# A nanobody against a bacterial cell wall-binding protein

A histidine, able both to pack against side chains and to form hydrogen bonds, sits among the alanines and leucines of a mostly helical site edged with arginines and glutamates. The site belongs to the target, a cell wall-binding protein from Alphaproteobacteria.

Target sequence, possibly one domain of the protein: MTLRDDYEAAVRGLAEHVAALRRAGLPPEAIARAVHAERRRLAIHYKDLTPEPYRSRIAARTIRVYGNPEGPSIAFLRAQGKTWEAIIAGATRPGPPVGLVPEEG

Starting nanobody (VHH) sequence: QLQLVESGGGLVQAGGSLRLSCTASGSSGPFGWFRQGPGKEREFVAYISSNGGSTIYADSVKGRFTISRDNAKNTLYLQMNSLKSEDTAVYYCAAWLRSGEETTAVWGKGTRVTVSS

Co-folded model of the target and the binder:
Amino acid sequence: MTLRDDYEAAVRGLAEHVAALRRAGLPPEAIARAVHAERRRLAIHYKDLTPEPYRSRIAARTIRVYGNPEGPSIAFLRAQGKTWEAIIAGATRPGPPVGLVPEEG
Amino acid sequence: QLQLVESGGGLVQAGGSLRLSCTASGSSGPFGWFRQGPGKEREFVAYISSNGGSTIYADSVKGRFTISRDNAKNTLYLQMNSLKSEDTAVYYCAAWLRSGEETTAVWGKGTRVTVSS
């Protein structure tokens, strides 16, 4: 089981959590903030486990694309005009390792 | 199986304070508070993440209510300040149990809060 496989499995679990929050009746903003925070935490964890020089390369790319080493903040995404639903979709989208490809709404 | 028990509800004067508790028999998942007022649908009040690092509030309670958790005691709290008559409701705690790739919502039976003028 690779680090990427672990990360992608965690992201799939997050999509199921979003579904549970929707069934509970949380408004979209609350769901977006909750799931975005968890996706950032997963990304940080994955990067911390990545050996050099790849960890530094990922961090540099993330800063170049998003302006910070942790990836896009809620404020950054909202300034780009992302809706709460777009933020939810982006946070739960299966995808490549963090920092390789910018996410699109 | 996870069980949630709310306590701390009661009658309180407008402008007063009340602290609700919710004790879980286990689980380290995220928690939330919801409420259902007379003749209304259940509505979201507050949410707290598994590690307690993220809190989210409905606009109607921001600045007045504070959600917190004590993981050592498996207890969720809702500190309610500056209470208003429109806060009158049965308050429910909720937890999200994650097992494998599934998430199950678990609800308490509720505790009644009545805010008098």

All structures and binding outcomes here are computed predictions, and none comes from an experiment. Numbering runs sequentially along each chain and follows no antibody scheme. Each round makes one mutation in the running best, initially the starting nanobody, and is judged against it.

## The CDR2 region

Round 1. Binder Ile56, on the strand leaving CDR2, packs against target Ala30, Arg33 and Ala34. What does Ile56 to Trp do?

Result: Predicted binding is greatly reduced, and isoleucine stays. The variant has no reliable pose, but the indole is probably too bulky to lie against this helix.

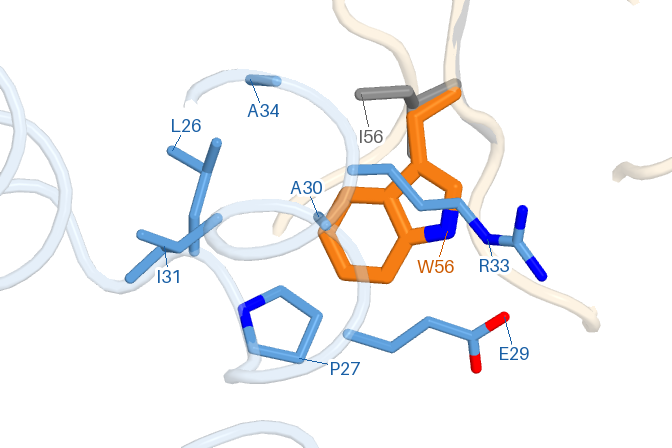
Ile56 to Trp is overlaid on the earlier pose near target Ala30, Arg33 and Ala34, with the old side chain gray, the new one orange and target residues blue. These views use one predicted model apiece and draw its polar contacts as dashes; the text goes by what most predictions agree on, which may be fewer bonds.

Round 2. Binder Asn51, in CDR2, just grazes target Arg41. How does Asn51 to Gln fare?

Result: It ranks worse and is dropped. The complex cannot be modelled with confidence, and so faint a starting contact does not explain why a longer amide costs anything.

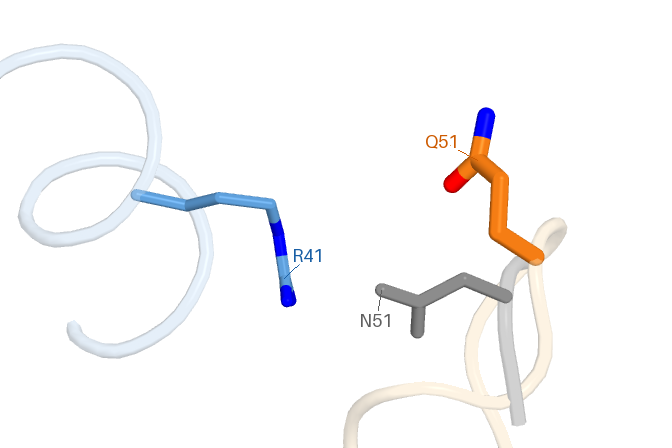
Asn51 to Gln is shown beside target Arg41.

## The CDR3 loop

Round 3. Binder Arg98, in CDR3, lies against target His17. What follows from Arg98 to Glu?

Result: Predicted affinity decreases sharply, so arginine remains. No dependable pose emerges. A shorter, negative side chain may lose the histidine contact and be repelled by nearby target glutamates.

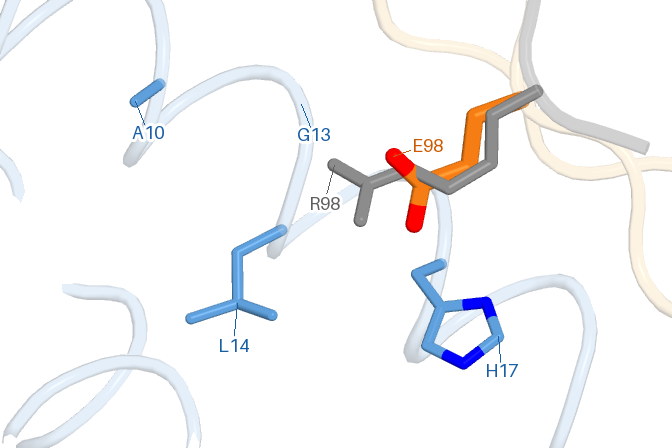
Arg98 to Glu is overlaid on the earlier pose near target Gly13, Leu14 and His17.

Round 4. Binder Glu102, further along CDR3, has no lasting contact with the target. What is the effect of Glu102 to Lys?

Result: Predicted binding is improved, and this variant becomes the running best. The lysine only brushes target Glu16, so the gain may come from placing a positive charge instead of a negative one near that acid.

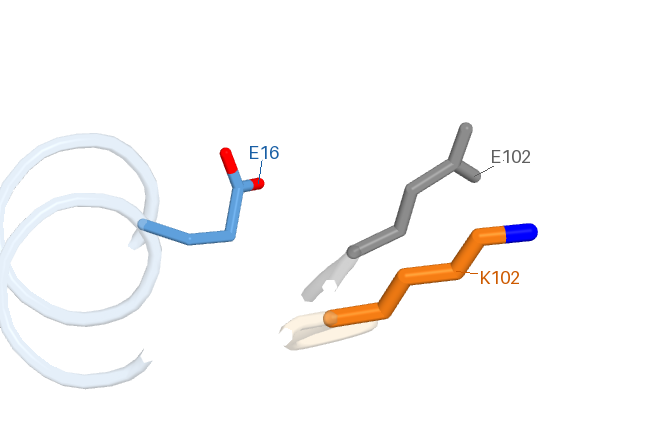
Glu102 to Lys is shown beside target Glu16.

Round 5. Binder Ala105, near the end of CDR3, makes no consistent target contact. How does Ala105 to Thr compare?

Result: It scores above the running best and is carried forward with Lys102. The threonine lightly touches target Ala20, while binder Thr103 loses a contact with target Glu16. The added bulk may fill a little space at the rim, though the contacts offer thin evidence.

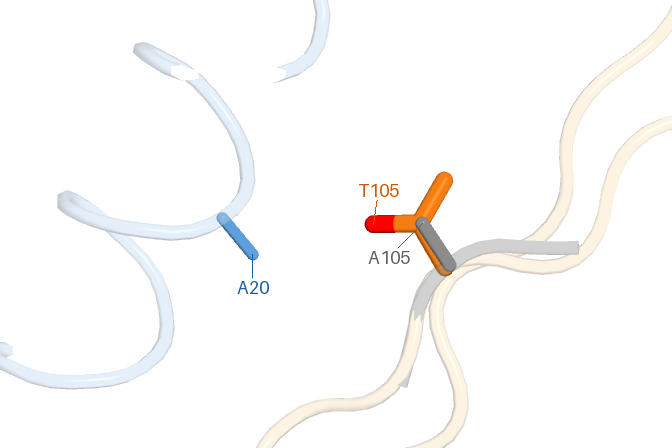
Ala105 to Thr is shown beside target Ala20.

## CDR2 and its entry strand

Round 6. Binder Tyr47, on the strand entering CDR2, hydrogen-bonds to target His17 and rests on target Leu21, Leu26 and Ala34. What happens with Tyr47 to Phe?

Result: The variant ranks far worse and is discarded. It yields no trustworthy pose. Phenylalanine lacks only the hydroxyl, which suggests that the bond to His17 helps anchor the interface.

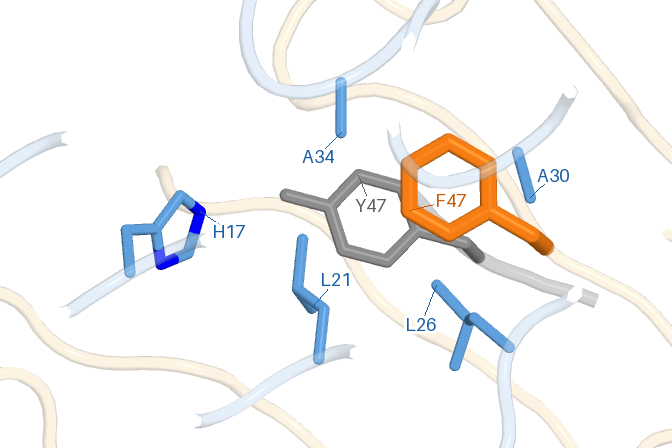
Tyr47 to Phe is shown among target His17, Leu21, Leu26 and Ala34.

Round 7. Binder Asn51 still sits at the fringe of target Arg41. What does Asn51 to Ser do?

Result: Predicted binding is essentially unchanged, and the running best keeps asparagine. Serine makes no persistent target contact, so the touch on Arg41 seems dispensable.

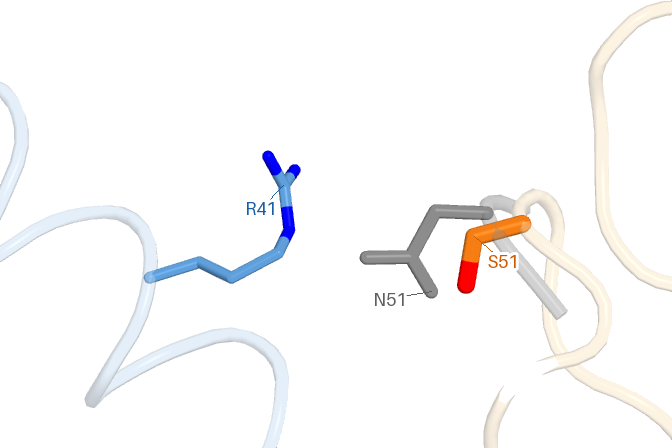
Asn51 to Ser is shown near target Arg41.

## CDR3 along the histidine's helix

Round 8. Binder Thr103, in CDR3, packs against target His17 and Ala20. Where does Thr103 to Tyr rank?

Result: It scores below the running best and is set aside. The tyrosine lies along target Gly13, Glu16 and His17, and binder Ser50 gains a hydrogen bond to target Glu38. However, binder Trp96 loses target Ala24 and Leu26, and binder Arg98 loses His17. The large ring appears to make its contacts at its neighbours' expense.

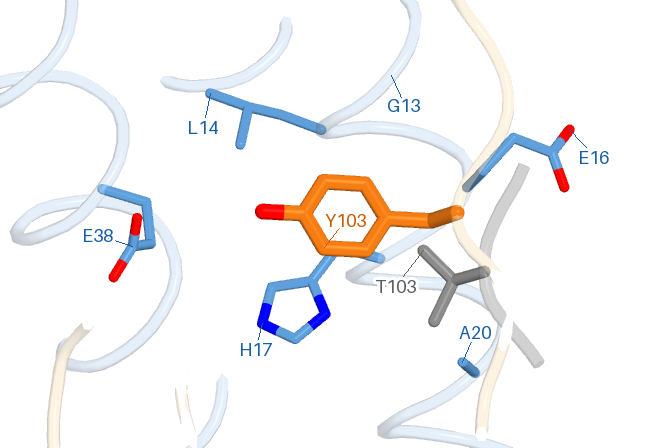
Thr103 to Tyr is shown with target Gly13, Glu16, His17 and Ala20.

Round 9. In the running best, binder Arg98 both touches target His17 and forms a salt bridge with target Glu38. What comes of Arg98 to Thr?

Result: Predicted affinity decreases, and arginine is retained. Threonine has no stable target contact, and binder Trp96 loses target Ala24, although binder Ser50 gains a hydrogen bond to Glu38. Together with round 3, this suggests that reach and positive charge both matter here.

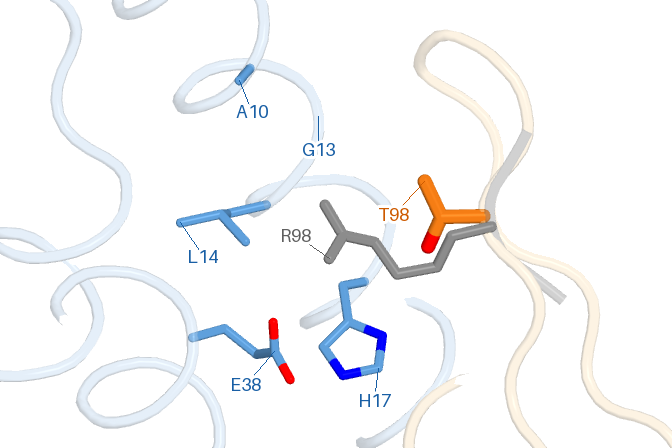
Arg98 to Thr is shown with target His17 and Glu38.

Round 10. Binder Thr103 still rests on target His17 and Ala20. How does Thr103 to Ser fare?

Result: Predicted affinity increases, and Ser103 joins Lys102 and Thr105 in the running best. Serine stays against His17 and now hydrogen-bonds to it, though the Ala20 contact goes and binder Trp96 loses target Ala24. Removing the methyl group may free the hydroxyl to turn toward the histidine.

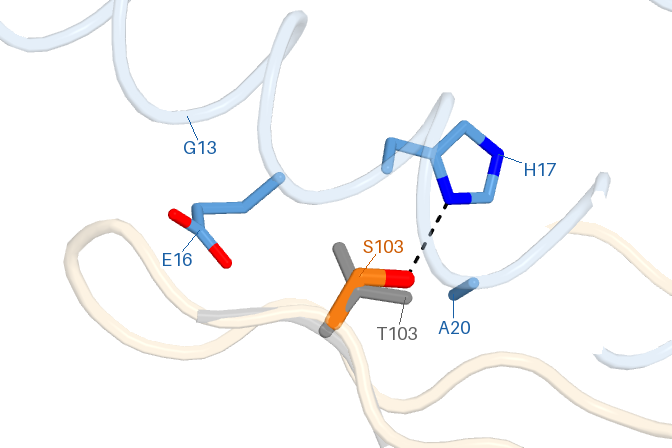
Thr103 to Ser is shown with target Glu16, His17 and Ala20.

## Around the target histidine

Round 11. Binder Tyr47 links target His17, by a hydrogen bond, with the nonpolar patch of target Leu21, Leu26 and Ala34. What does Tyr47 to Trp do?

Result: Predicted binding is strongly reduced, so tyrosine stays. Tryptophan lies on target Leu26, Ala30, Arg33 and Ala34, leaving His17 and Leu21. Its neighbours shift too: binder Phe44 loses Leu26 and Ala30, and binder Ile56 trades Ala34 for target Glu29. Binder Phe34 and Trp96 gain target Gly25 and Ala24 respectively, which apparently cannot make up for the missing hydrogen bond and disturbed packing.

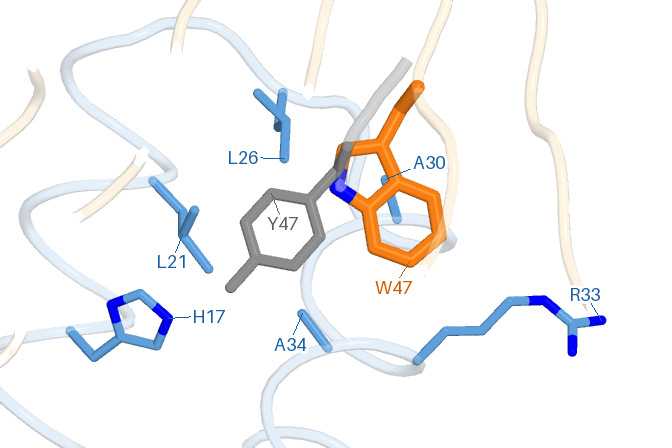
Tyr47 to Trp is shown among target His17, Leu26, Ala30, Arg33 and Ala34.

Round 12. Binder Ser103 touches and hydrogen-bonds to target His17. What follows from Ser103 to Pro?

Result: It ranks far worse and is not kept. Proline meets target Glu16 and makes a backbone hydrogen bond to target Arg23, but leaves His17. Binder Arg98 loses both His17 and its salt bridge to target Glu38, and binder Glu101 stops packing against target Arg12. Besides lacking a hydroxyl, the rigid proline probably reshapes the loop.

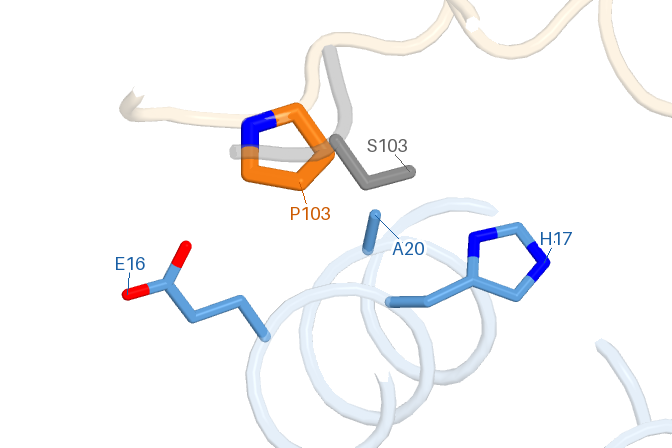
Ser103 to Pro is shown with target Glu16, His17 and Ala20.

Round 13. Binder Tyr47, still against target Leu21, Leu26 and Ala34, now shares target His17 as a hydrogen-bond partner with binder Ser103. How does Tyr47 to Phe fare in this setting?

Result: It scores far below the running best and is dropped, again without a credible pose. The serine's bond to His17 does not seem to substitute for the tyrosine's.

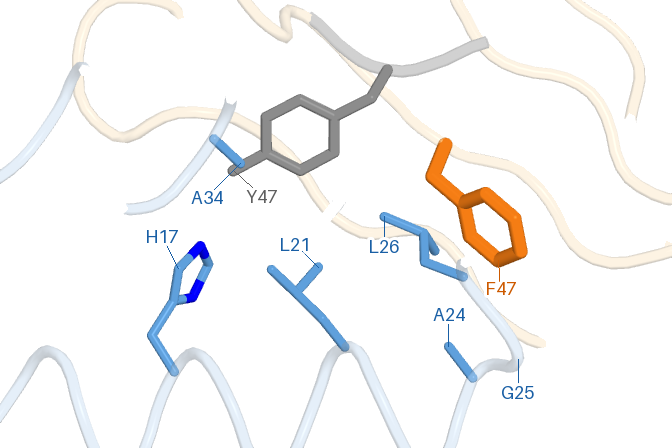
Tyr47 to Phe is shown with target His17, Leu21, Leu26 and Ala34.

## The CDR2 rim

Round 14. Binder Ser49, in CDR2, makes glancing contact with target Arg41. What is the effect of Ser49 to Lys?

Result: Predicted affinity decreases steeply, and serine remains. The binder cannot be placed reliably. A long, positive side chain may crowd the interface and be repelled by Arg41.

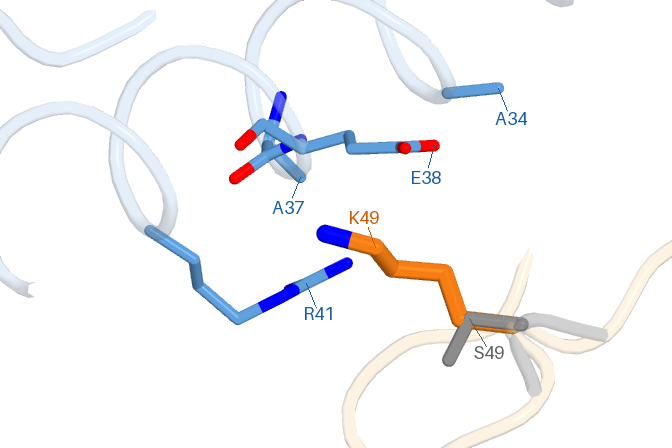
Ser49 to Lys is overlaid on the earlier pose near target Ala37, Glu38 and Arg41.

Round 15. Binder Asn51 only skims target Arg41. Where does Asn51 to Asp rank?

Result: It ranks worse, leaving the running best as it is. Aspartate touches Arg41 just as faintly and forms no salt bridge despite its opposite charge. The contacts do not explain the loss.

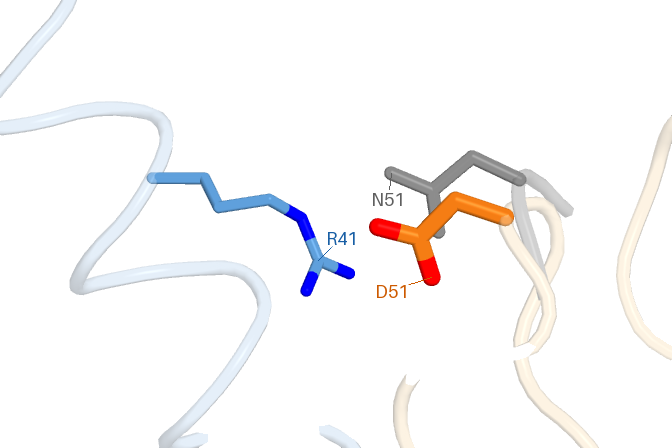
Asn51 to Asp is shown beside target Arg41.

## The base and tip of CDR3

Round 16. Binder Trp96, at the base of CDR3, covers target His17, Leu21 and Leu26. What does Trp96 to Phe do?

Result: Predicted binding is greatly reduced, so tryptophan is retained. Phenylalanine keeps His17 and Leu21 but reaches target Ala24 instead of Leu26. Binder Ser103 gives up His17, hydrogen bond included, for target Glu16, and binder Arg98 gains a hydrogen bond to the backbone of target Ala10. The larger indole probably both spans the leucines and holds the loop in register.

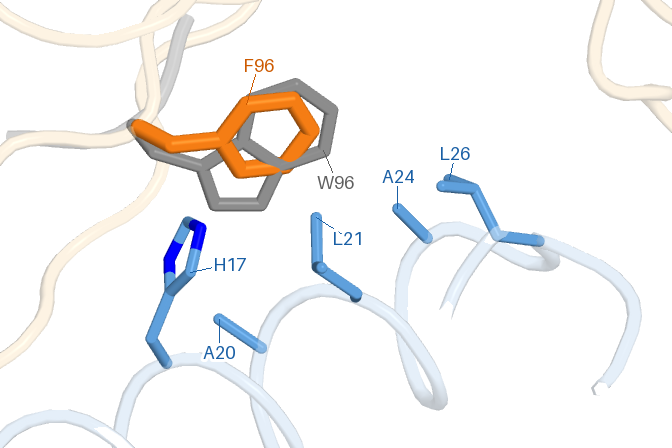
Trp96 to Phe is shown among target His17, Leu21, Ala24 and Leu26.

Round 17. Binder Glu101, midway along CDR3, lies against target Ala9 and Arg12 and forms a salt bridge with the arginine. How does Glu101 to Ser compare?

Result: The variant scores below the running best and is discarded. Serine merely grazes target Ala9, Arg12, Gly13 and Glu16. Being short and neutral, it cannot keep the salt bridge, which is the likely cost.

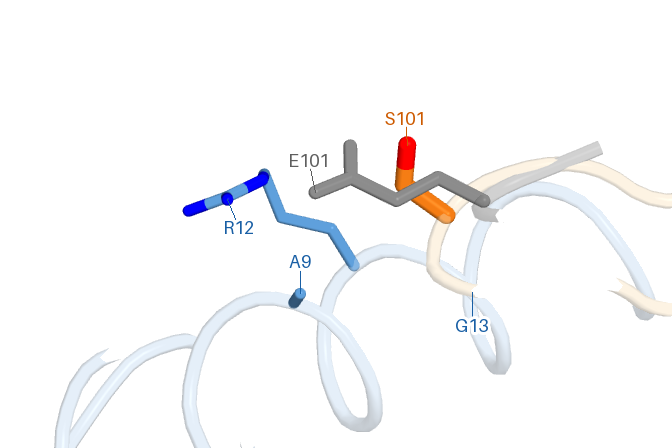
Glu101 to Ser is shown with target Ala9, Arg12 and Gly13.

Round 18. Binder Ser103 sits against target His17 and hydrogen-bonds to it. What happens with Ser103 to Asp?

Result: Predicted affinity decreases, and serine stays. Aspartate keeps the His17 packing and bond, and adds contacts with target Glu16 and Ala20 and a backbone hydrogen bond to target Arg23. Yet binder Arg98 loses His17 and target Glu38, and binder Glu101 no longer packs against target Arg12. As with tyrosine and proline here, disruption elsewhere in the loop seems to outweigh local gains.

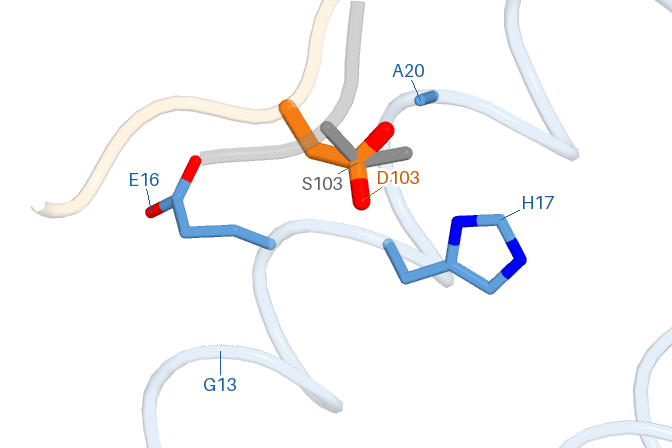
Ser103 to Asp is shown with target Glu16, His17 and Ala20.

## The whole interface

The best design overall comes from round 10. It combines Glu102 to Lys, Ala105 to Thr and Thr103 to Ser, ranks far better than the start, and has a confidently predicted interface.

Final nanobody sequence: QLQLVESGGGLVQAGGSLRLSCTASGSSGPFGWFRQGPGKEREFVAYISSNGGSTIYADSVKGRFTISRDNAKNTLYLQMNSLKSEDTAVYYCAAWLRSGEKSTTVWGKGTRVTVSS

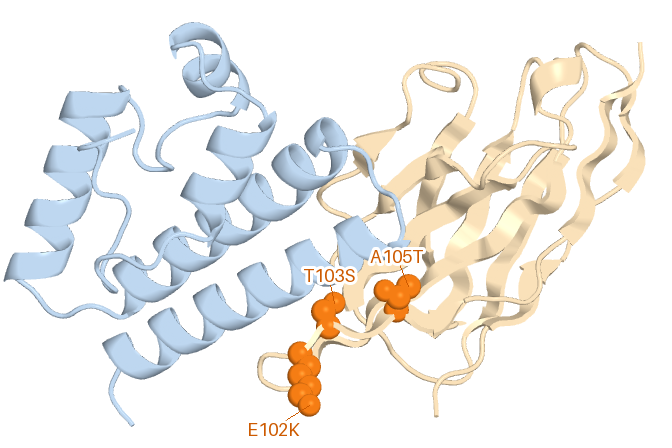
The final complex is shown with the target pale blue, the binder pale orange and the mutated side chains of binder Lys102, Ser103 and Thr105 as orange spheres.

The predictions favor a binder that surrounds target His17 and covers the adjoining Leu21 and Leu26. On the binder, this calls for tyrosine at 47 with both ring and hydroxyl, a full-sized tryptophan at 96, and a small hydrogen-bonding serine at 103. Binder Ile56 suits the neighbouring helix far better than tryptophan does. Binder Phe34, Phe44 and Trp107 extend the nonpolar cover, though no mutation tests them.

Around this core, the predictions favor complementary charges: binder Arg98 with target Glu38, binder Glu101 with target Arg12 and, more loosely, binder Lys102 near target Glu16. Threonine is preferred to alanine at binder position 105, and asparagine and serine do about equally well at 51.

The binder changes to avoid are swapping the aromatics at 47 or 96, adding much bulk at 56, placing lysine at 49 or glutamine or aspartate at 51, and removing the charges at 98 or 101. At 103, the predictions disfavor large, rigid or acidic side chains, whose new contacts come with losses elsewhere in CDR3.